The target was a bacterial DUF2590 family protein.

Target sequence: MKYIDLLISNDDLTPDAGGIPEKIADRASIAQDLVHMIRESGLLTEMLANRDAGARRLNMIKITLAVDDDERIVPGTAEITETSLGTYLLTAETVDYGPLSMTLEA

Starting minibinder sequence: SNVDKSKLSKKEKEELAARDYGFLALPQKHDNAAAAELKEARKKNKKDPDDKQTQEIISILEKQIAIYQNIMEKIRKEIAEIEA

Structure prediction before any mutation:
Amino acid sequence: MKYIDLLISNDDLTPDAGGIPEKIADRASIAQDLVHMIRESGLLTEMLANRDAGARRLNMIKITLAVDDDERIVPGTAEITETSLGTYLLTAETVDYGPLSMTLEA
Amino acid sequence: SNVDKSKLSKKEKEELAARDYGFLALPQKHDNAAAAELKEARKKNKKDPDDKQTQEIISILEKQIAIYQNIMEKIRKEIAEIEA
């Protein structure tokens, strides 16, 4: 049992036994969707263009909230860390497919 | 996953609750960090109330904390059901 799966799906395993299964996607597909969404948002580009650490921190939090809002992601599990200038590590737990991690570069 | 809790032995219930108590660690860590950051942002806001960036950081941290508290509430509710 994955760390987070127990916490979110306390009555049923996903997909729901009584209804149409939720869209099944592997971790890589979900990660690619998230990278695409984050890059299209412009948040990463703003972080490179803005030398103000506060402005970068604001956008890092916005990315975290956007990832936590994806229905395939367990809320509260998204975390973003700056690993070097312009490079960020995003981690999260998926509802169905275990942990994902991805590198974001603007 | 959801197991029929009425069929678990006392020992199995204790083991399941202990695992759920362990699951509180990550959202608690995130809540503590966000709360500390929010406290500092509010101090900065008092010194410079017109700083739009600080106002926005406060707002978004409050949203993060609500998420962490909601997930912790769900975990605690599940523990209460196991132990009932």
């Amino acid at each position: 049992m994955k760390y987070i799966d127990l916490l979110i799906s306390n009555d049923d395993l996903t997909p729901d036994a009584g209804g149409i299964p939720e869209k099944i996607a592997d971790r890589a597909s979900i990660a690619q969707d998230l990278v695409h969404m984050i890059r299209e948002s412009g948040l990463l580009t703003e972080m490179l263009a803005n030398r103000d650490a506060g402005a970068r921190r604001l956008n890092m939090i916005k990315i975290t909230l956007a990832v936590d809002d994806d229905e395939r992601i367990v809320p509260g599990t998204a975390e973003i860390t700056e690993t070097s200038l312009g490079t960020y590590l995003l981690t999260a737990e998926t509802v169905d497919y275990g942990p994902l991690s991805m590198t974001l570069e603007a | 996953s959801n197991v029929d809790k009425s069929k678990l032995s006392k020992k199995e219930k204790e083991e399941l609750a202990a695992r759920d108590y362990g699951f509180l660690a990550l959202p608690q860590k995130h809540d503590n960090a966000a709360a500390a950051e929010l406290k500092e942002a509010r101090k900065k806001n008092k010194k410079d109330p017109d700083d739009k960036q600080t106002q926005e950081i406060i707002s978004i941290l409050e949203k993060q904390i609500a998420i962490y508290q909601n997930i912790m509430e769900k975990i605690r509710k599940e523990i209460a059901e196991i132990e009932a």

Binding was never measured; all structures and outcomes described here came from computational prediction.

Trial 1 made the substitution N2S in the starting design, the first template, and the score was essentially unchanged. Asn2, in a binder loop, had only grazed the target's Ser9, and Ser2 found no lasting partner. The binder shifted on the target, but the position appeared to contribute little, and Asn2 was kept.

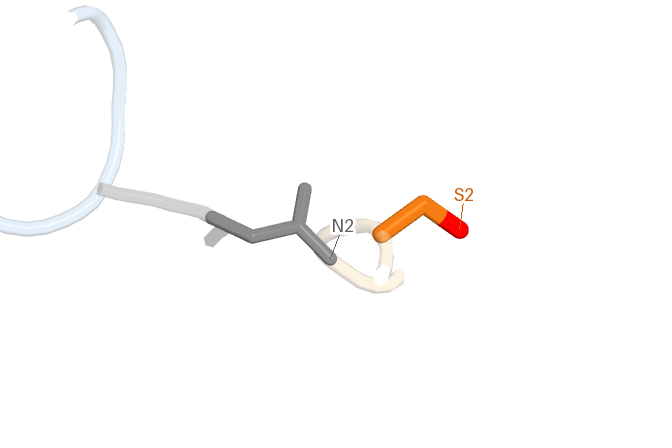
N2S with the old binder laid onto the new pose, the old side chain gray and the new one orange; target residues, blue in close-ups, are too distant to be drawn here. Dashes in these pictures mark polar contacts in a single prediction; the text goes by what most predictions agree on, which may be fewer bonds.

In trial 2, I57V gave a predicted loss. Ile57, on the binder's second helix, had rested against Leu58 in a target helix, whereas the valine variant could not be placed reliably on the target. Valine is one carbon smaller and may have reached this hydrophobic patch less well. The template stayed as it was.

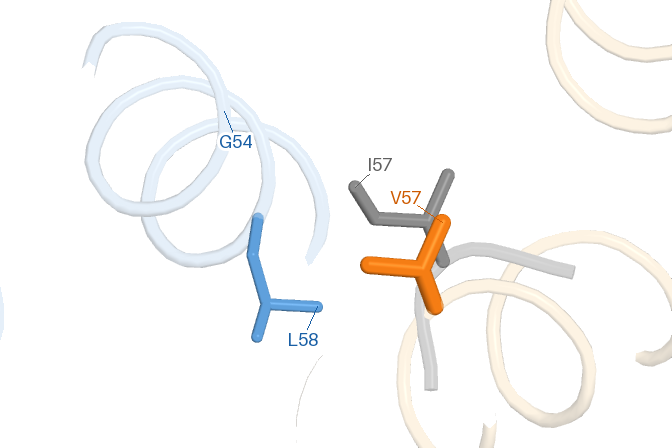
I57V beside the target's Gly54 and Leu58.

Trial 3 put I57L at the same position and produced a large predicted gain. Leu57 lay against the target's Leu58 just as isoleucine had, so no new partner explained the difference. Leucine has the same size but branches farther from the backbone and generally suits a helix better than isoleucine or valine, which may have improved the fit. This variant became the template.

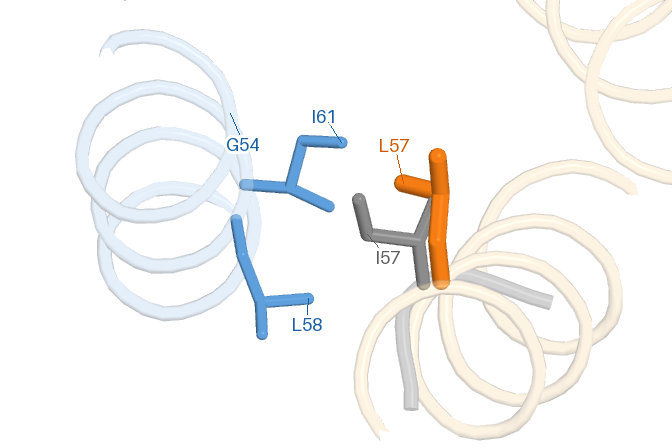
I57L with target residues Gly54, Leu58 and Ile61.

The pair Q53L/Y68N, in trial 4, was strongly disfavored by the calculation and was not kept. On the second helix, Gln53 had touched the target's Gly54 and hydrogen-bonded to the backbone of Ala55; leucine touched both but could not make the bond. The ring of binder Tyr68 had covered the target's Gly76, which the smaller asparagine scarcely reached. As the pose shifted, binder Ile60 gained contact with target Leu58, while binder Gln64 lost its hold on target Ile61 and Thr64. Either substitution, or both, could have been responsible.

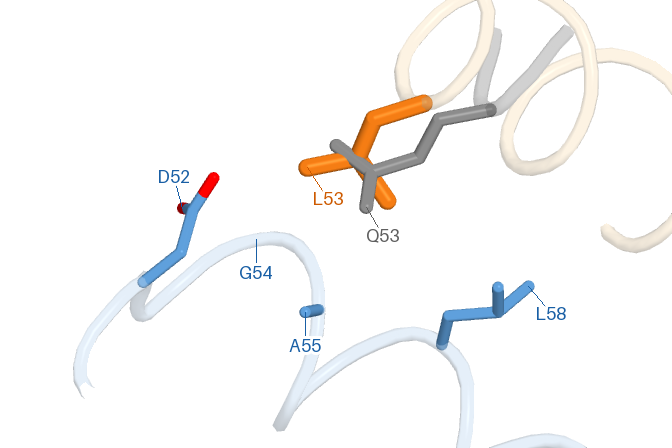
Q53L near the target's Asp52, Gly54, Ala55 and Leu58.

Trial 5 tested E37R, which was far inferior by the score. Glu37, on the binder's first helix, had formed a salt bridge with the target's Arg57, and with arginine in its place the prediction settled on no trustworthy arrangement of the complex. The likely cause was that an attraction had become a repulsion between two positive side chains. Glu37 stayed.

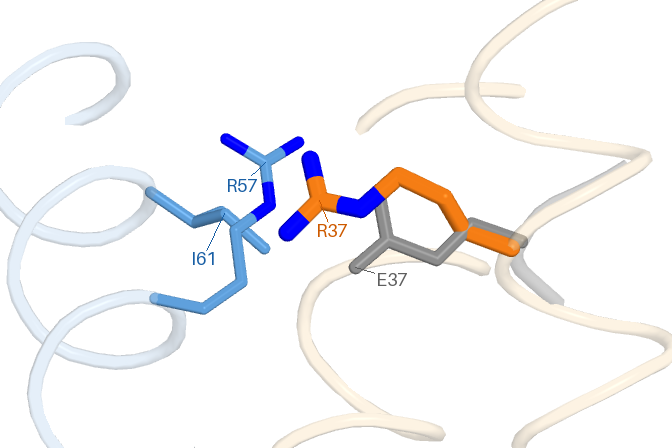
E37R laid onto the earlier design's pose, with target residues Arg57 and Ile61.

With F23I, trial 6 brought a predicted gain. Phe23, on the first helix, had no consistent partner in the template, although it had lain against the target's Leu6 and Leu7 in the starting design. Ile23 only brushed target Val74 and Thr77, but the binder moved: its Arg19 gained a hydrogen bond to the backbone of target Val95, and its Gln53 lost the one to target Ala55. Removing the bulky ring may have let the helix settle better. F23I joined I57L in the template.

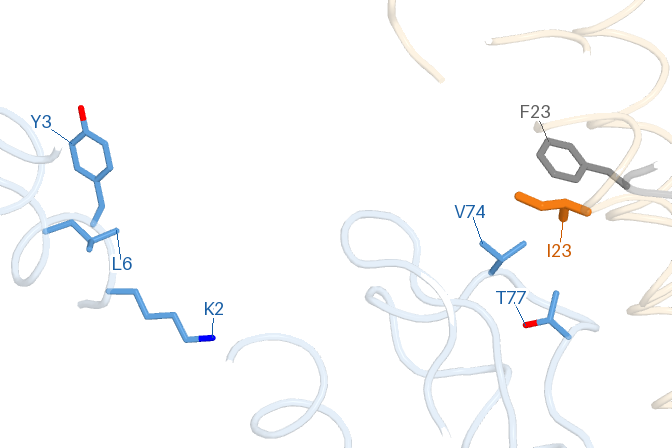
F23I among the target's Lys2, Tyr3, Leu6, Val74 and Thr77.

Trial 7 introduced P27Y, and a large predicted loss followed. Pro27, on the first helix, had sat against Gly76 in a target loop. Tyrosine kept that contact and added a hydrogen bond to the backbone of target Pro75, but the pose changed. Although binder Gln53 gained contact with target Ala55, the binder's Arg19, Leu26 and Lys29 parted from the target's Val95, Thr77 and Glu79, respectively. The large ring probably displaced the helix at a cost that the new bond could not repay, and proline was retained.

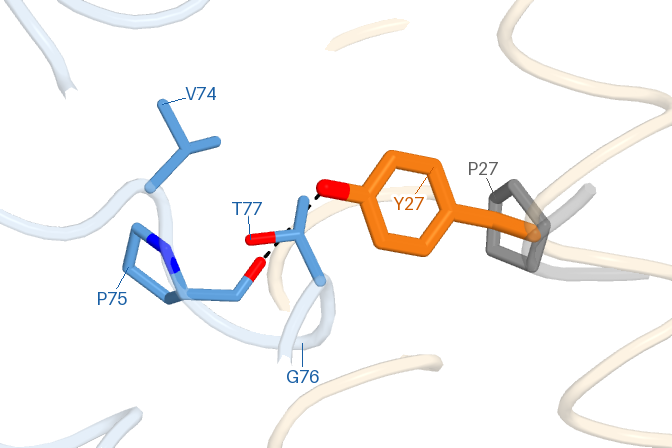
P27Y with target residues Val74, Pro75, Gly76 and Thr77, the old binder laid onto the new pose.

In trial 8, Q64Y proved far inferior to the template by the score. Gln64, on the second helix, had fitted against the target's Ile61 and Leu65 while hydrogen-bonding to its Thr64. Tyrosine touched all three without making the bond. On the other helix, Arg19 lost its bond to target Val95, and His30 lost its contacts with target Gly76 and Thr77. This suggested that the ring was too bulky to fit without disturbing the rest of the interface.

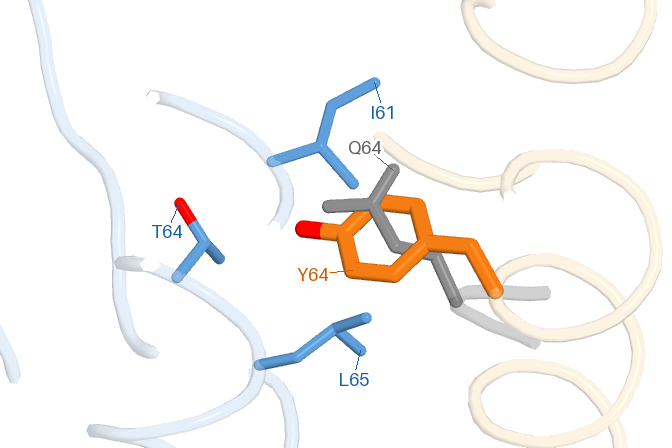
Q64Y against the target's Ile61, Thr64 and Leu65.

E56Y, the substitution in trial 9, was neither favored nor disfavored. Glu56, on the second helix, had leaned on the target's Leu58 and formed a salt bridge with its Lys62. Tyrosine lay against both, and the binder's Gln53 and Lys63 picked up contacts with target Leu58 and Leu65, respectively. The added packing may have offset the lost charge pair, or that pair may have been worth little. The template kept Glu56.

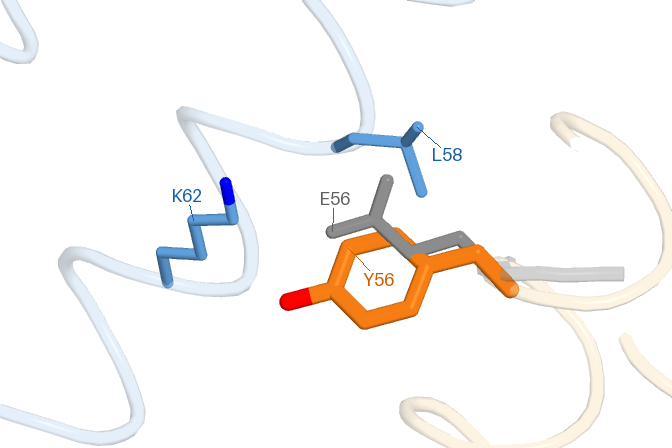
E56Y alongside target residues Leu58 and Lys62.

Trial 10 made Q64M, which the calculation disfavored. Methionine preserved the packing against the target's Ile61 and Leu65 but not the hydrogen bond to Thr64. Elsewhere, binder Gln53 regained its bond to target Ala55, and binder Leu61 lost touch with target Ile61. Since both tyrosine and methionine kept the hydrophobic contacts and still fell short, the amide of Gln64 seemed to matter, and glutamine remained in place.

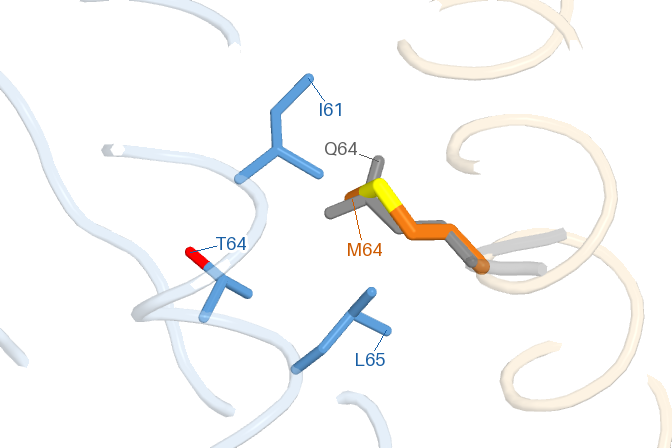
Q64M with the target's Ile61, Thr64 and Leu65.

For H30R, in trial 11, the result was a large predicted loss. His30, on the first helix, had touched the target's Thr77 and hydrogen-bonded to its Glu79 and the backbone of Gly76. Arginine kept the backbone bond and made a salt bridge with Glu79, but binder Lys29 lost its own bridge to that residue. The shifted pose also separated binder Arg19 and Leu26 from their partners and brought binder Lys5 near the like-charged target Lys2. New contacts with target Ala55 and Tyr3 did not compensate. Arginine was probably too long for the site and was not adopted.

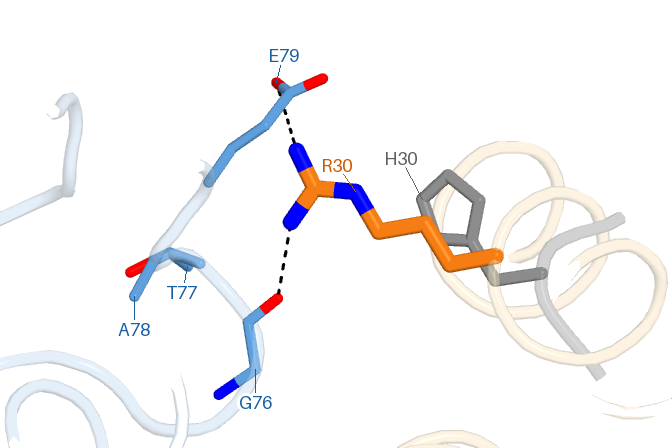
H30R with target residues Gly76, Thr77, Ala78 and Glu79, the old binder laid onto the new pose.

Trial 12 tested E37I, and the calculation strongly disfavored it. Isoleucine still touched the target's Arg57 but could not pair with its charge. Binder Arg19 gained a salt bridge with target Glu93, while binder His30 lost its hydrogen bond to target Glu79. Taken with E37R, this implied that avoiding repulsion was not enough and that the negative charge of Glu37 was itself valuable. The template was unchanged.

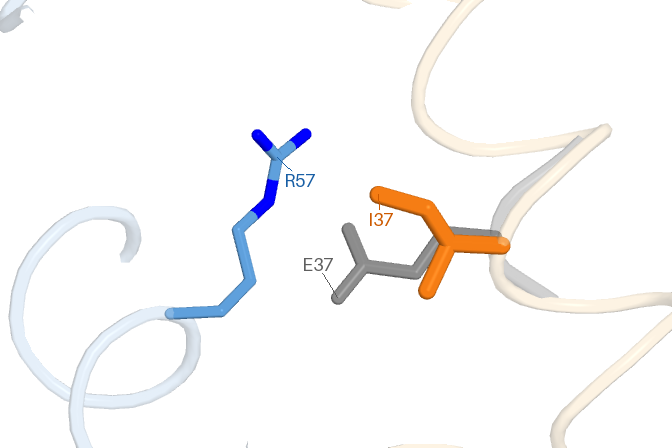
E37I next to the target's Arg57, the old binder laid onto the new pose.

In trial 13, I60L/I71T was superior by the score. Both positions lay on the second helix. Ile60 had contacted the target's Ile61, Lys62 and Leu65, and leucine exchanged the last of these for Leu58. Thr71 stayed against target Pro75, as isoleucine had, and its hydroxyl added a hydrogen bond to that residue's backbone. Better packing and a satisfied backbone carbonyl were both plausible contributions, but neither substitution was tested alone. Both entered the template.

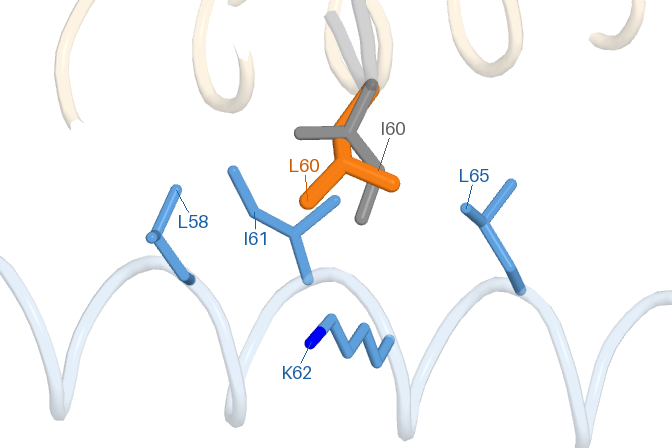
I60L among target residues Leu58, Ile61, Lys62 and Leu65.

Trial 14 combined Q53G/T71W, for a large predicted loss. Binder Gln53 had hydrogen-bonded to the target's Asp52 and touched Gly54 and Leu58; glycine, which also tends to destabilize helices, kept only a faint contact with Leu58. Trp71 spread over target Val74 and Pro75 but gave up the backbone bond of threonine. Some packing appeared at target Gly76 and Leu65, while binder Arg19 and Ile23 lost their contacts with target Val95 and Glu93. The loss could not be assigned to one substitution, and neither was kept.

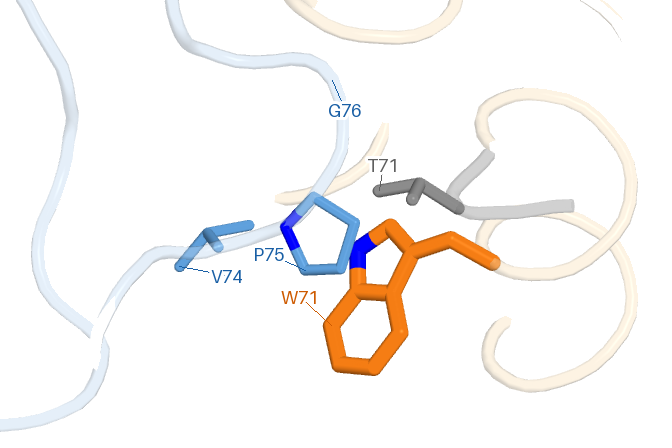
T71W beside the target's Val74, Pro75 and Gly76.

R19N left the score about level in trial 15. Arg19, on the first helix, had reached the backbone of the target's Val95, whereas the shorter asparagine made no persistent contact. That hydrogen bond therefore looked dispensable, and its disappearance in several disfavored variants was more likely a symptom than the cause of their losses. Arg19 stayed in the template.

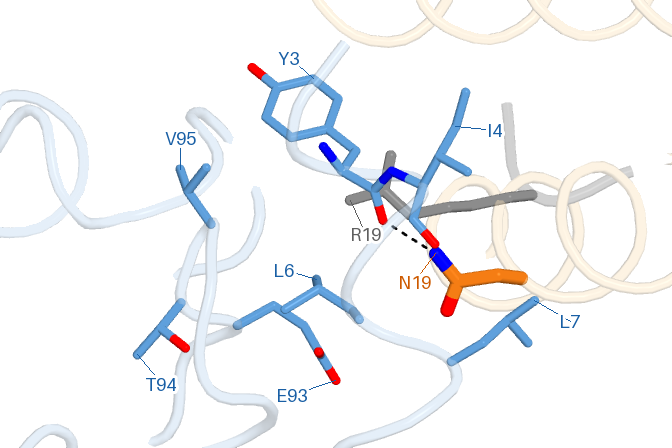
R19N with target residues Tyr3, Ile4, Leu6, Leu7, Glu93, Thr94 and Val95.

Trial 16, A80K, gave neither a predicted gain nor a loss. Near the end of the binder's second helix, neither alanine nor lysine engaged the target in a sustained way. Both residues suit a helix, and the added charge presumably faced solvent. The substitution was not carried forward.

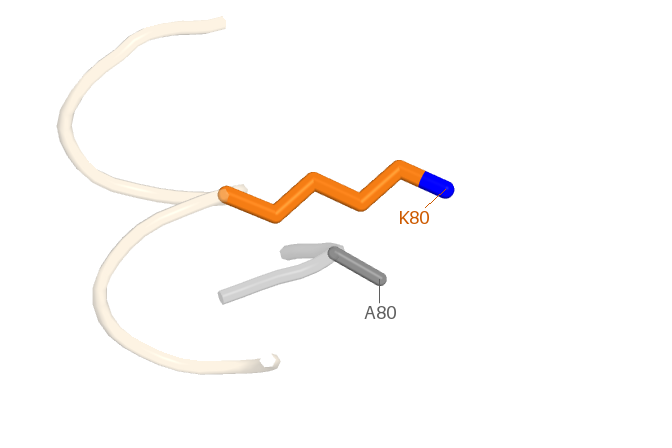
A80K, with no target residue near enough to be drawn.

In trial 17, L26I was on a par with the template by the score. Both side chains rested on the target's Thr77 from the first helix. Unlike binder position 57, this site seemed indifferent to where the side chain branched, and Leu26 was retained.

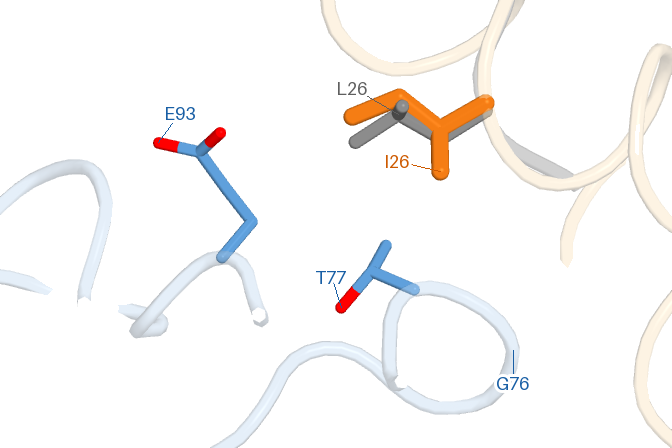
L26I near the target's Gly76, Thr77 and Glu93.

Trial 18 made H30L/Q53T, to which the calculation was largely indifferent. Leu30 stayed against the target's Thr77 and Glu79 but lacked the hydrogen bonds of histidine to Gly76 and Glu79. Thr53 likewise kept contact with target Gly54 and Leu58 while losing the bond to Asp52. Unless the two substitutions offset each other, fit mattered more than hydrogen bonding at these positions. The template kept His30 and Gln53.

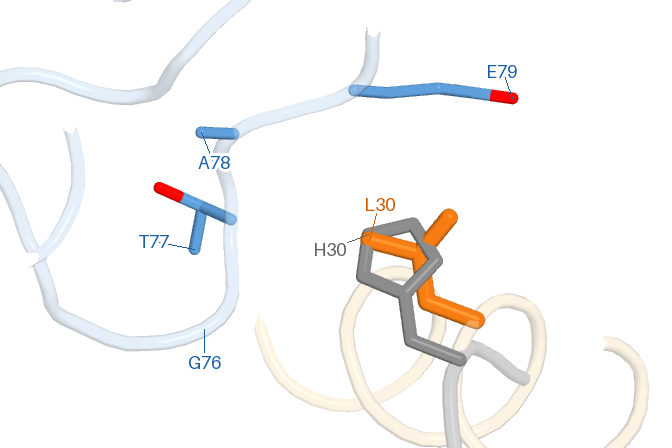
H30L with target residues Gly76, Thr77, Ala78 and Glu79.

With E56D, trial 19 showed no appreciable predicted change. Aspartate still touched the target's Leu58 but, being shorter, made no salt bridge with Lys62, and binder Lys63 gained contact with target Leu65. As with E56Y, the bridge appeared to be optional. Glu56 was left in place.

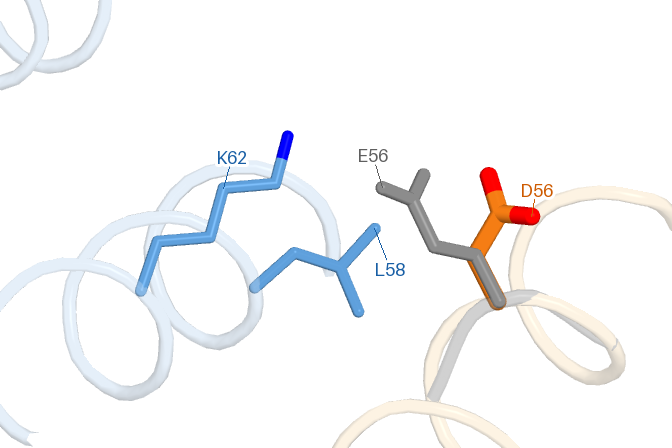
E56D beside the target's Leu58 and Lys62.

The best design overall was the template from trial 13, which carried F23I/I57L/I60L/I71T and was far superior to the starting design by the score, with a confidently predicted interface.

Final sequence: SNVDKSKLSKKEKEELAARDYGILALPQKHDNAAAAELKEARKKNKKDPDDKQTQELISLLEKQIAIYQNTMEKIRKEIAEIEA

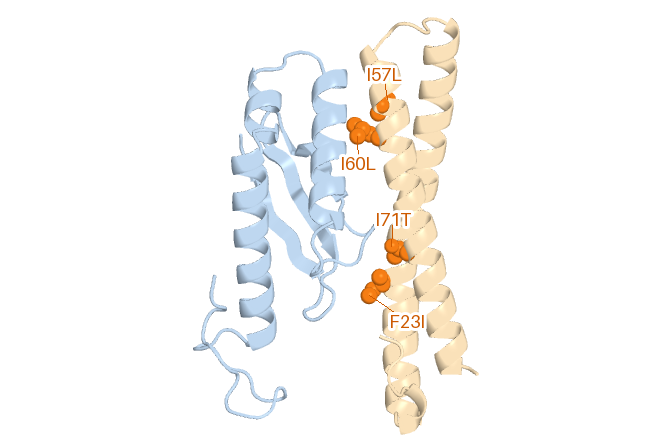
The whole final complex, with the target pale blue, the binder pale orange and the side chains that differ from the start as orange spheres.

Overall, the predictions favored a binder whose second helix laid aliphatic side chains on the target's Leu58 and Ile61. Leucine was clearly preferred at binder position 57, with Leu60 and Leu61 alongside it. Farther along, Ile67, Tyr68 and Thr71 met the target loop at Pro75 and Gly76, although Leu60 and Thr71 were favored only as a pair. Among the polar residues, the calculation favored a negative charge at position 37, facing target Arg57, and glutamine at 64, which could both pack and hydrogen-bond to target Thr64. On the first helix it favored modestly sized side chains opposite the target's Gly76, Thr77, Glu79 and Glu93: isoleucine at 23, leucine or isoleucine at 26, proline at 27, and histidine or possibly leucine at 30.

Binder positions 2, 19, 56 and 80 tolerated the substitutions tried. The predictions argued against removing or reversing the charge at 37, shortening the side chain at 57, replacing the amide at 64, and putting bulky or long residues at 27 or 30, even where these made a new bond. They also disfavored the pairs Q53L/Y68N and Q53G/T71W.